Researcher: An arginine on a target helix lies against two phenylalanines of our starting design, a 94-residue minibinder. The target is a glyoxalase-like domain-containing protein from Actinomycetes.

Target sequence: MGIRYQVVIDTPDPNELARFWAQALGYEVENHTPLLHRMMDSGEIAADRVVRDGDRLYWLDFSAIREPQAPVDETTGIANGDRIVFQLVPEPKTAKNRLHLDVEVGPERRATEVIRLETLGATRLYDGDLGGEWTTMADPHGNEFCVQ

Starting binder: GRRRRRLRPLDFEEFDALLREVSAHGFPSEEHRQLMLLLGALANERGARPHAEKFVEDPELLRALRRVARRAKNPEVRERAEAALELVDEVARE

Predicted structure:
């Protein structure tokens, strides 16, 4: 039995980057509205750290995405299972990341998916040196990832 | 706005349908690419504006977009192409 882990991406705008990655992966942005209502009612979070969009509340400081089928704790909106968390940091990215995601779509879909990801705000950087077995891209905040 | 409501982000199948419709016109590969980038990005107007700028600057791209708006068989693709033309016109006036 191994210890579980979670991927966290530091970003200057967690909600913007979560929306990109949710669309990129076919994931859903987690809905933490029940938790945020309780924290606002108790005074544990200031109203200016929360954003309203329709009937939903979002943090300024965090967001997360989950697989559409992941079980969700309805009292918080937090998924149990694989998820990616986005955390607010003030610093801009200044160097190549030492970790990256591989977006696995297969060789027949790669070219189409690169275009789709560009329409979502990603930037194409270069192809792999084995004749295009992958394409390296940057997400809207400059985080490198590969499409293969 | 009303255009935003009708121009939500495309899911995988909707993107493939757009791709097939645009490909049916037989545009050269760079025109095809620029059309896909503009038409696919419209739900995010801030992200779409740099693509629209290329259409302002290139008459062949603009003609290609007008052809899609007139000739696409799928009415959703025609509507998306018309929204793209509106954005290009807005960018051109700036």

How do they meet?

Modeller: All structures and binding effects here are computed predictions, and none is measured. That arginine is target R116, contacted by F12 and F15 of binder helix 1. Binder helix 2 lies against target E118 and T119, further along the same target helix, while binder loop residue P9 reaches target Q23.

Researcher: What does E79A, in binder helix 5, do?

Modeller: The modelled interaction gets stronger, and this variant becomes the working design. Neither side chain keeps contact with the target. Elsewhere, binder F12 moves from target G26 and R116 to R109 and T112, binder F15 gains target T119, and binder D16 loses its salt bridge to target R109. Any benefit appears indirect.

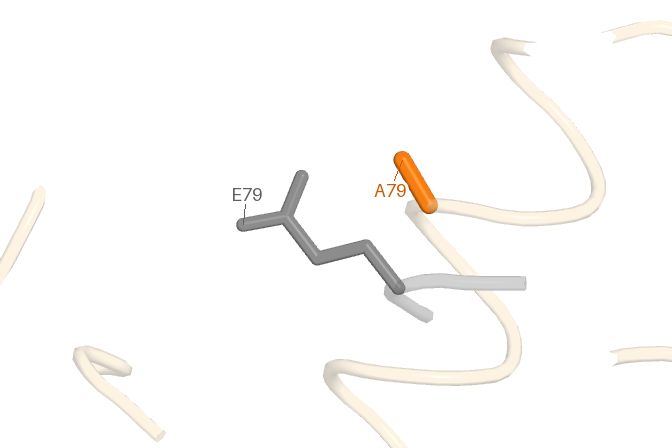
E79A, with the old side chain gray and the new one orange; target residues, blue in close-ups, are too distant to appear. Throughout, dashed lines are the polar contacts of just the one model drawn; the text counts only contacts that most of the models share.

Researcher: What about adding R6G, A41S and V77L?

Modeller: This variant is much more likely to bind, by the model, so all three carry forward. In binder helix 2, A41 only grazes target T119 in the working design, whereas S41 rests against it. A small hydroxyl-bearing side chain may suit that threonine. Binder positions 6, in a loop, and 77, in helix 5, make no lasting target contact before or after, and binder R46 loses a salt bridge to target E16. No single substitution can take the credit.

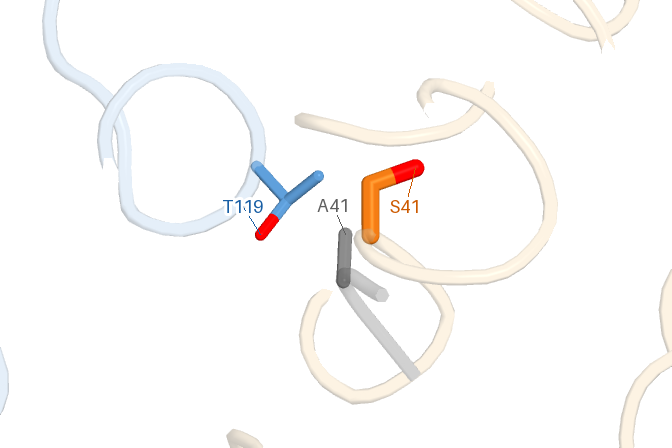
A41S beside target T119.

Researcher: How do L10N, F12E and E13Q fare?

Modeller: By the model, binding becomes far less likely, with no reliable placement of the binder. In the working design, binder L10 makes a backbone hydrogen bond to target R116, F12 lies against target R109, T112 and E113, and E13 forms a salt bridge with R109. Glutamate at 12 would trade a broad ring for a negative charge near E113, while glutamine at 13 removes the charge that pairs with R109. Either could hurt, as could the loop substitution.

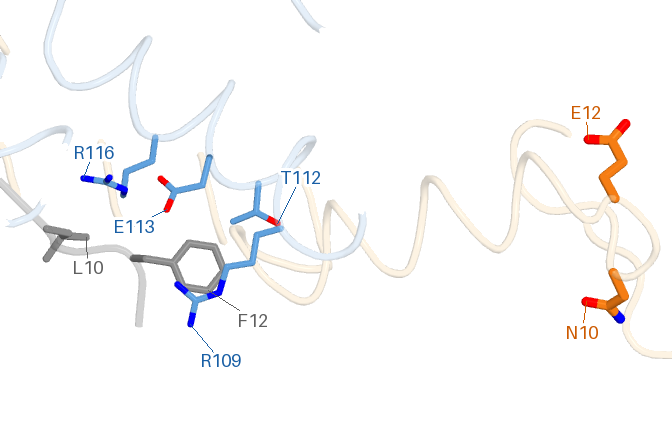
F12E and L10N laid onto the earlier design's pose, with target R109, T112, E113 and R116.

Researcher: And L37S alone, in binder helix 2?

Modeller: The modelled interaction gets much weaker, so leucine stays. Binder L37 rests on target E118, but the serine variant has no dependable pose. Glutamate has a hydrocarbon stem beneath its charge, and serine is probably too short and polar to cover it.

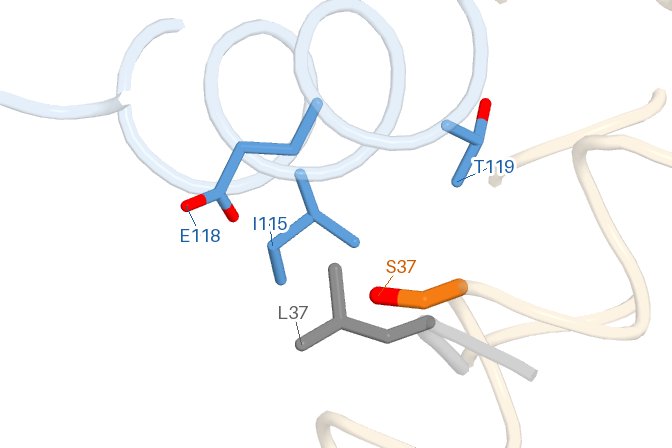
L37S with target I115, E118 and T119.

Researcher: What happens with P9L, in the loop before binder helix 1?

Modeller: The model makes this variant far less likely to bind and cannot place it with confidence. Binder P9 sits against target Q23. Leucine is also nonpolar, so the loss may reflect proline's compact shape or the way its ring restrains the backbone.

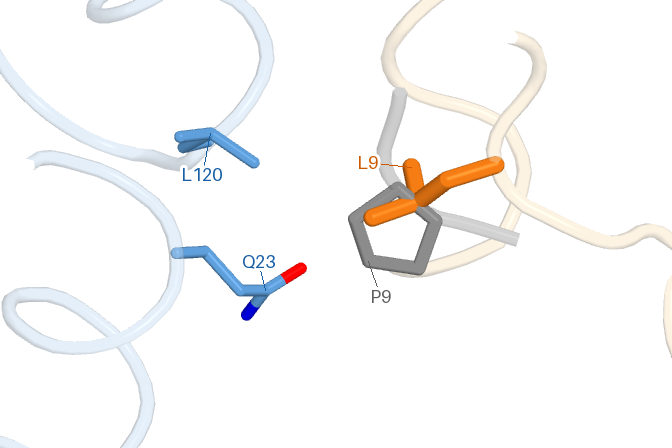
P9L with target Q23 and L120.

Researcher: Suppose F15Y comes with S41N?

Modeller: The result is a much weaker modelled interaction, without a trustworthy pose. Binder F15 nestles among target T112, I115, R116 and T119, where tyrosine's added hydroxyl may lack room or a hydrogen-bond partner. Asparagine could also crowd T119 where binder S41 fits. Their effects cannot be separated here.

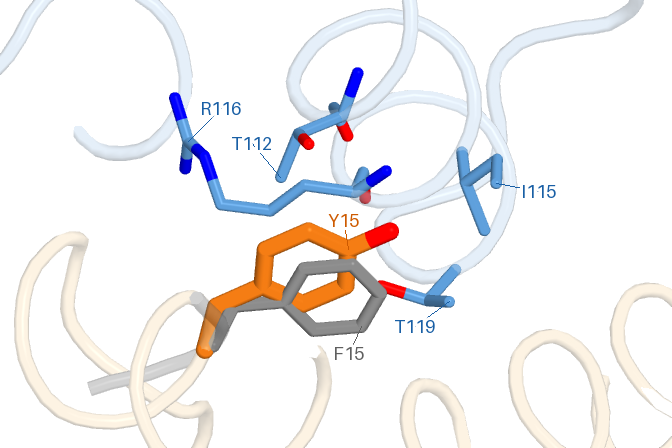
F15Y laid onto the earlier design's pose, among target T112, I115, R116 and T119.

Researcher: What does R33H do in binder helix 2?

Modeller: Binding is much less likely, by the model, and the arrangement becomes uncertain. Binder R33 forms a salt bridge with target E118. Histidine is shorter and mostly uncharged at neutral pH, so it probably cannot sustain that pairing. Arginine stays.

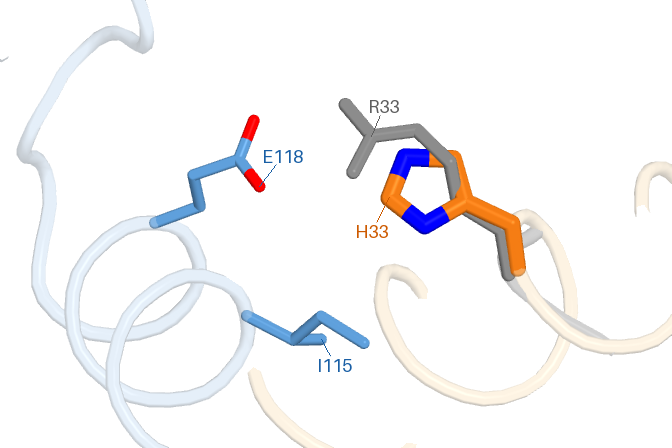
R33H laid onto the earlier design's pose, near target I115 and E118.

Researcher: How about F12A, E13W and S41N together?

Modeller: The modelled interaction weakens greatly, and no convincing pose emerges. Alanine removes the binder ring that covers target R109, T112 and E113. Tryptophan cannot replace the salt bridge to R109, and asparagine enlarges the side chain facing target T119. Each is a plausible cause, but none is isolated.

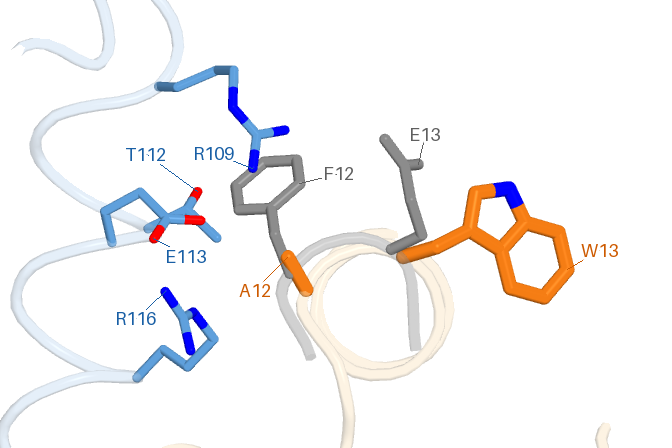
F12A and E13W with target R109, T112, E113 and R116.

Researcher: And F15Y paired with E94Q?

Modeller: This pair is far less likely to bind, by the model, and its placement is unresolved. Binder E94, at the chain's end, has no stable target contact, whereas F15 is central to the interface. Both variants containing F15Y fare badly, which casts suspicion on the hydroxyl, though neither tests it alone.

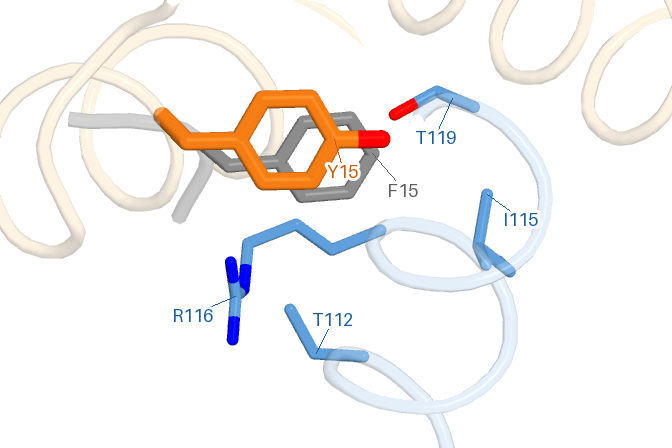
F15Y superimposed on the earlier design's pose, with target T112, I115, R116 and T119.

Researcher: What comes of E13D, L37Q and S41E?

Modeller: A much weaker modelled interaction, with no credible pose, so the working design stands. Aspartate shortens the binder's reach toward target R109, and glutamine puts a polar group where leucine meets target E118. Glutamate adds bulk at target T119 and negative charge near E118. The result fits the earlier loss with L37S, although any of the three could contribute.

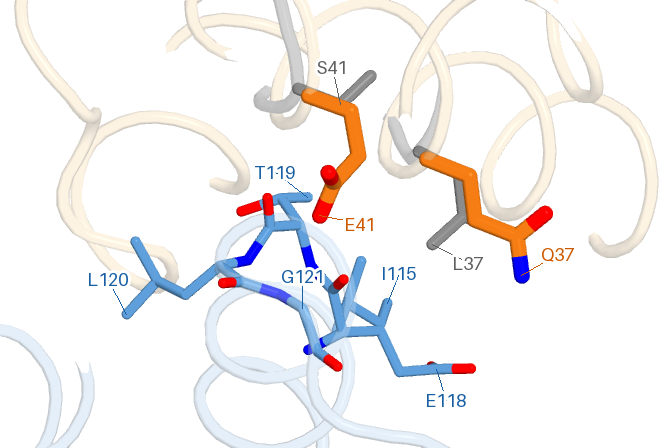
L37Q and S41E laid onto the earlier design's pose, with target I115, E118, T119, L120 and G121.

Researcher: What about H32T in binder helix 2, with P50R in helix 3?

Modeller: The modelled interaction gets stronger, and both join the working design. Neither position holds a target contact before or after, but binder L37 now also rests on target I115, a natural nonpolar partner. The substitutions may subtly adjust how helix 2 sits, though the contacts do not reveal which is responsible.

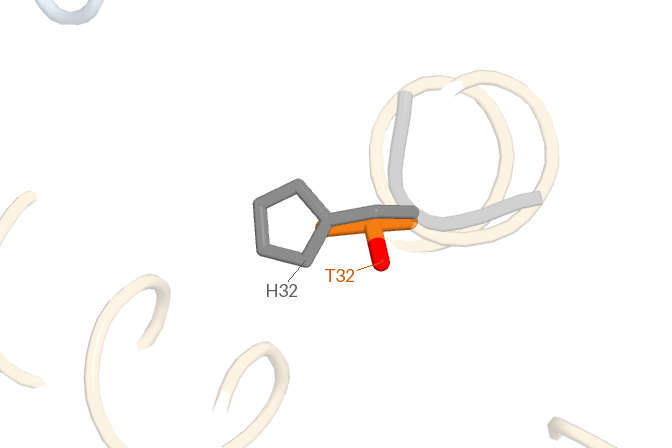
H32T, with no target residue near enough to draw.

Researcher: How does F15L fare by itself?

Modeller: It makes the modelled interaction much weaker, so phenylalanine stays. Binder L15 keeps target I115 and R116 but loses T112 and T119. Also gone are binder L10's backbone hydrogen bond to R116, binder L19's contact with T112 and binder L37's with I115, although binder P9 gains target L120. Being nonpolar seems insufficient here: the broad ring may fill the site and seat its neighbours too.

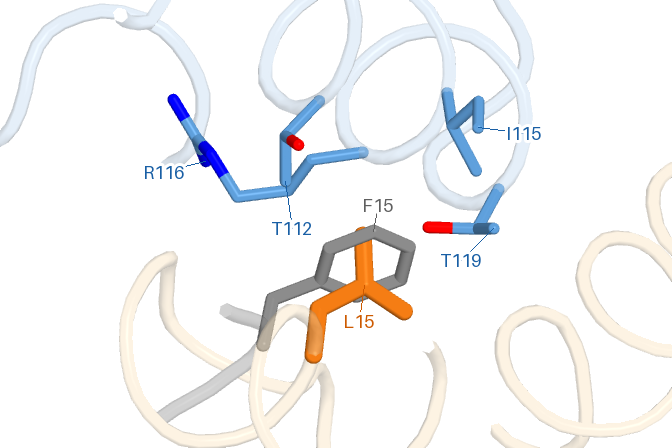
F15L among target T112, I115, R116 and T119.

Researcher: And R3K, in the binder's opening loop?

Modeller: The modelled interaction is essentially unchanged, and the working design keeps R3. Both side chains are positive and neither stays in touch with the target, which fits a neutral result.

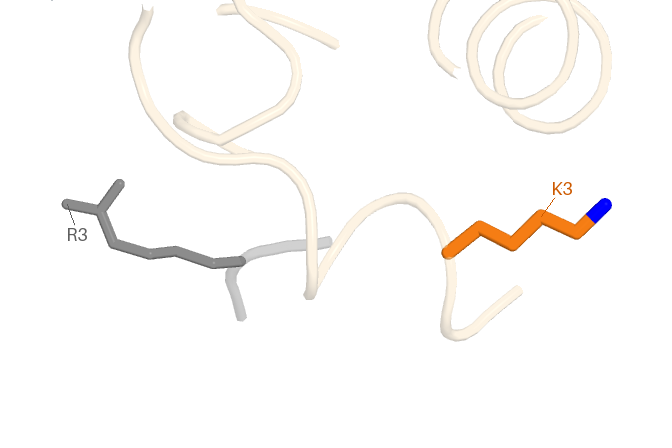
R3K, with the old binder laid onto the new pose and no target residue close enough to show.

Researcher: What do P9A, F12Y and L37K do together?

Modeller: They leave the variant far less likely to bind, by the model, and are not kept. Binder A9 still meets target Q23, and Y12 still covers target R109, T112 and E113. Binder K37 stays against target E118 and adds a salt bridge to it, but loses target I115. Lost nonpolar packing or a looser loop might outweigh the new charge pair, though the contacts explain so large a drop poorly.

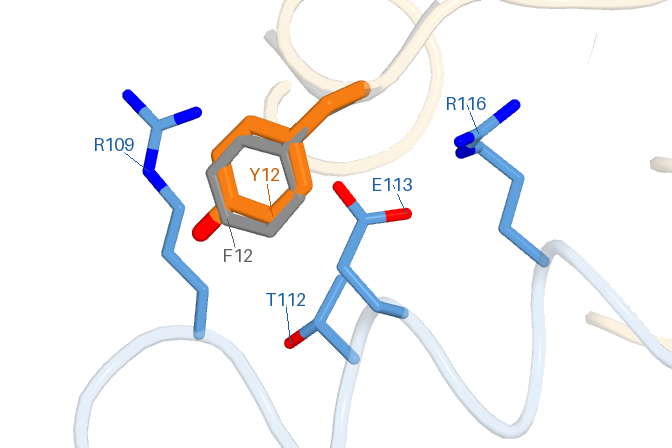
F12Y with target R109, T112, E113 and R116.

Researcher: What about L10Q and D11Q, just before binder helix 1?

Modeller: The modelled interaction gets far weaker, so neither carries forward. Binder position 10 loses its backbone hydrogen bond to target R116, and position 11 goes from brushing R116 to brushing target A22, Q23 and G26. The binder shifts, parting its P9 from target Q23 and its F12 from target T112, while its D16 replaces E13 in the salt bridge to target R109. The original side chains may shape the loop so that its backbone meets R116.

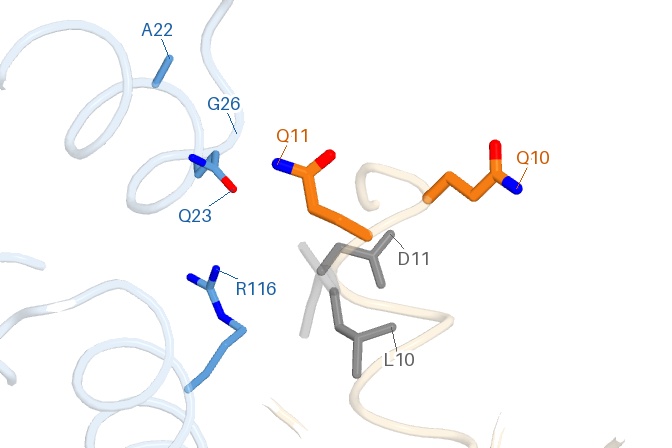
D11Q and L10Q with target A22, Q23, G26 and R116.

Researcher: Which design comes out best overall?

Modeller: The one carrying R6G, H32T, A41S, P50R, V77L and E79A. Its modelled interaction is much stronger than the starting design's, and its interface is confidently predicted.

Final binder: GRRRRGLRPLDFEEFDALLREVSAHGFPSEETRQLMLLLGSLANERGARRHAEKFVEDPELLRALRRVARRAKNPELRARAEAALELVDEVARE

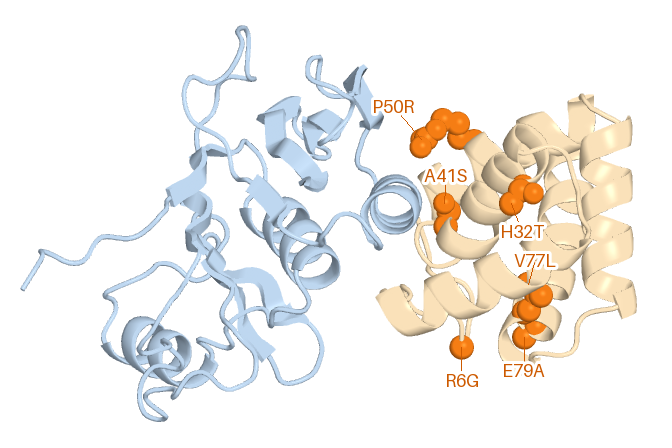
The whole final complex, with the target pale blue, the binder pale orange and side chains that differ from the start as orange spheres.

Researcher: What does this target want from a binder?

Modeller: The predictions favor nonpolar packing along the target helix, flanked by salt bridges. Single substitutions give the clearest support: binder F15 for a broad ring among target T112, I115, R116 and T119; binder L37 for a nonpolar surface against I115 and E118; binder R33 for a long, positive side chain reaching E118, despite nearby target R124; and binder P9 for a compact, rigid residue at Q23.

With less certainty, the predictions also favor binder F12 over target R109, T112 and E113, binder E13 paired with R109, and a small serine at binder position 41 against T119. Binder L19 rests on T112 but is untested. Apart from A41S, the retained substitutions lie away from the contacts, so such positions deserve exploring. The predictions favor avoiding a smaller side chain at 15, and probably tyrosine too, along with polar residues at 37, loss of the positive charge at 33 and disturbance of the loop from 9 to 11.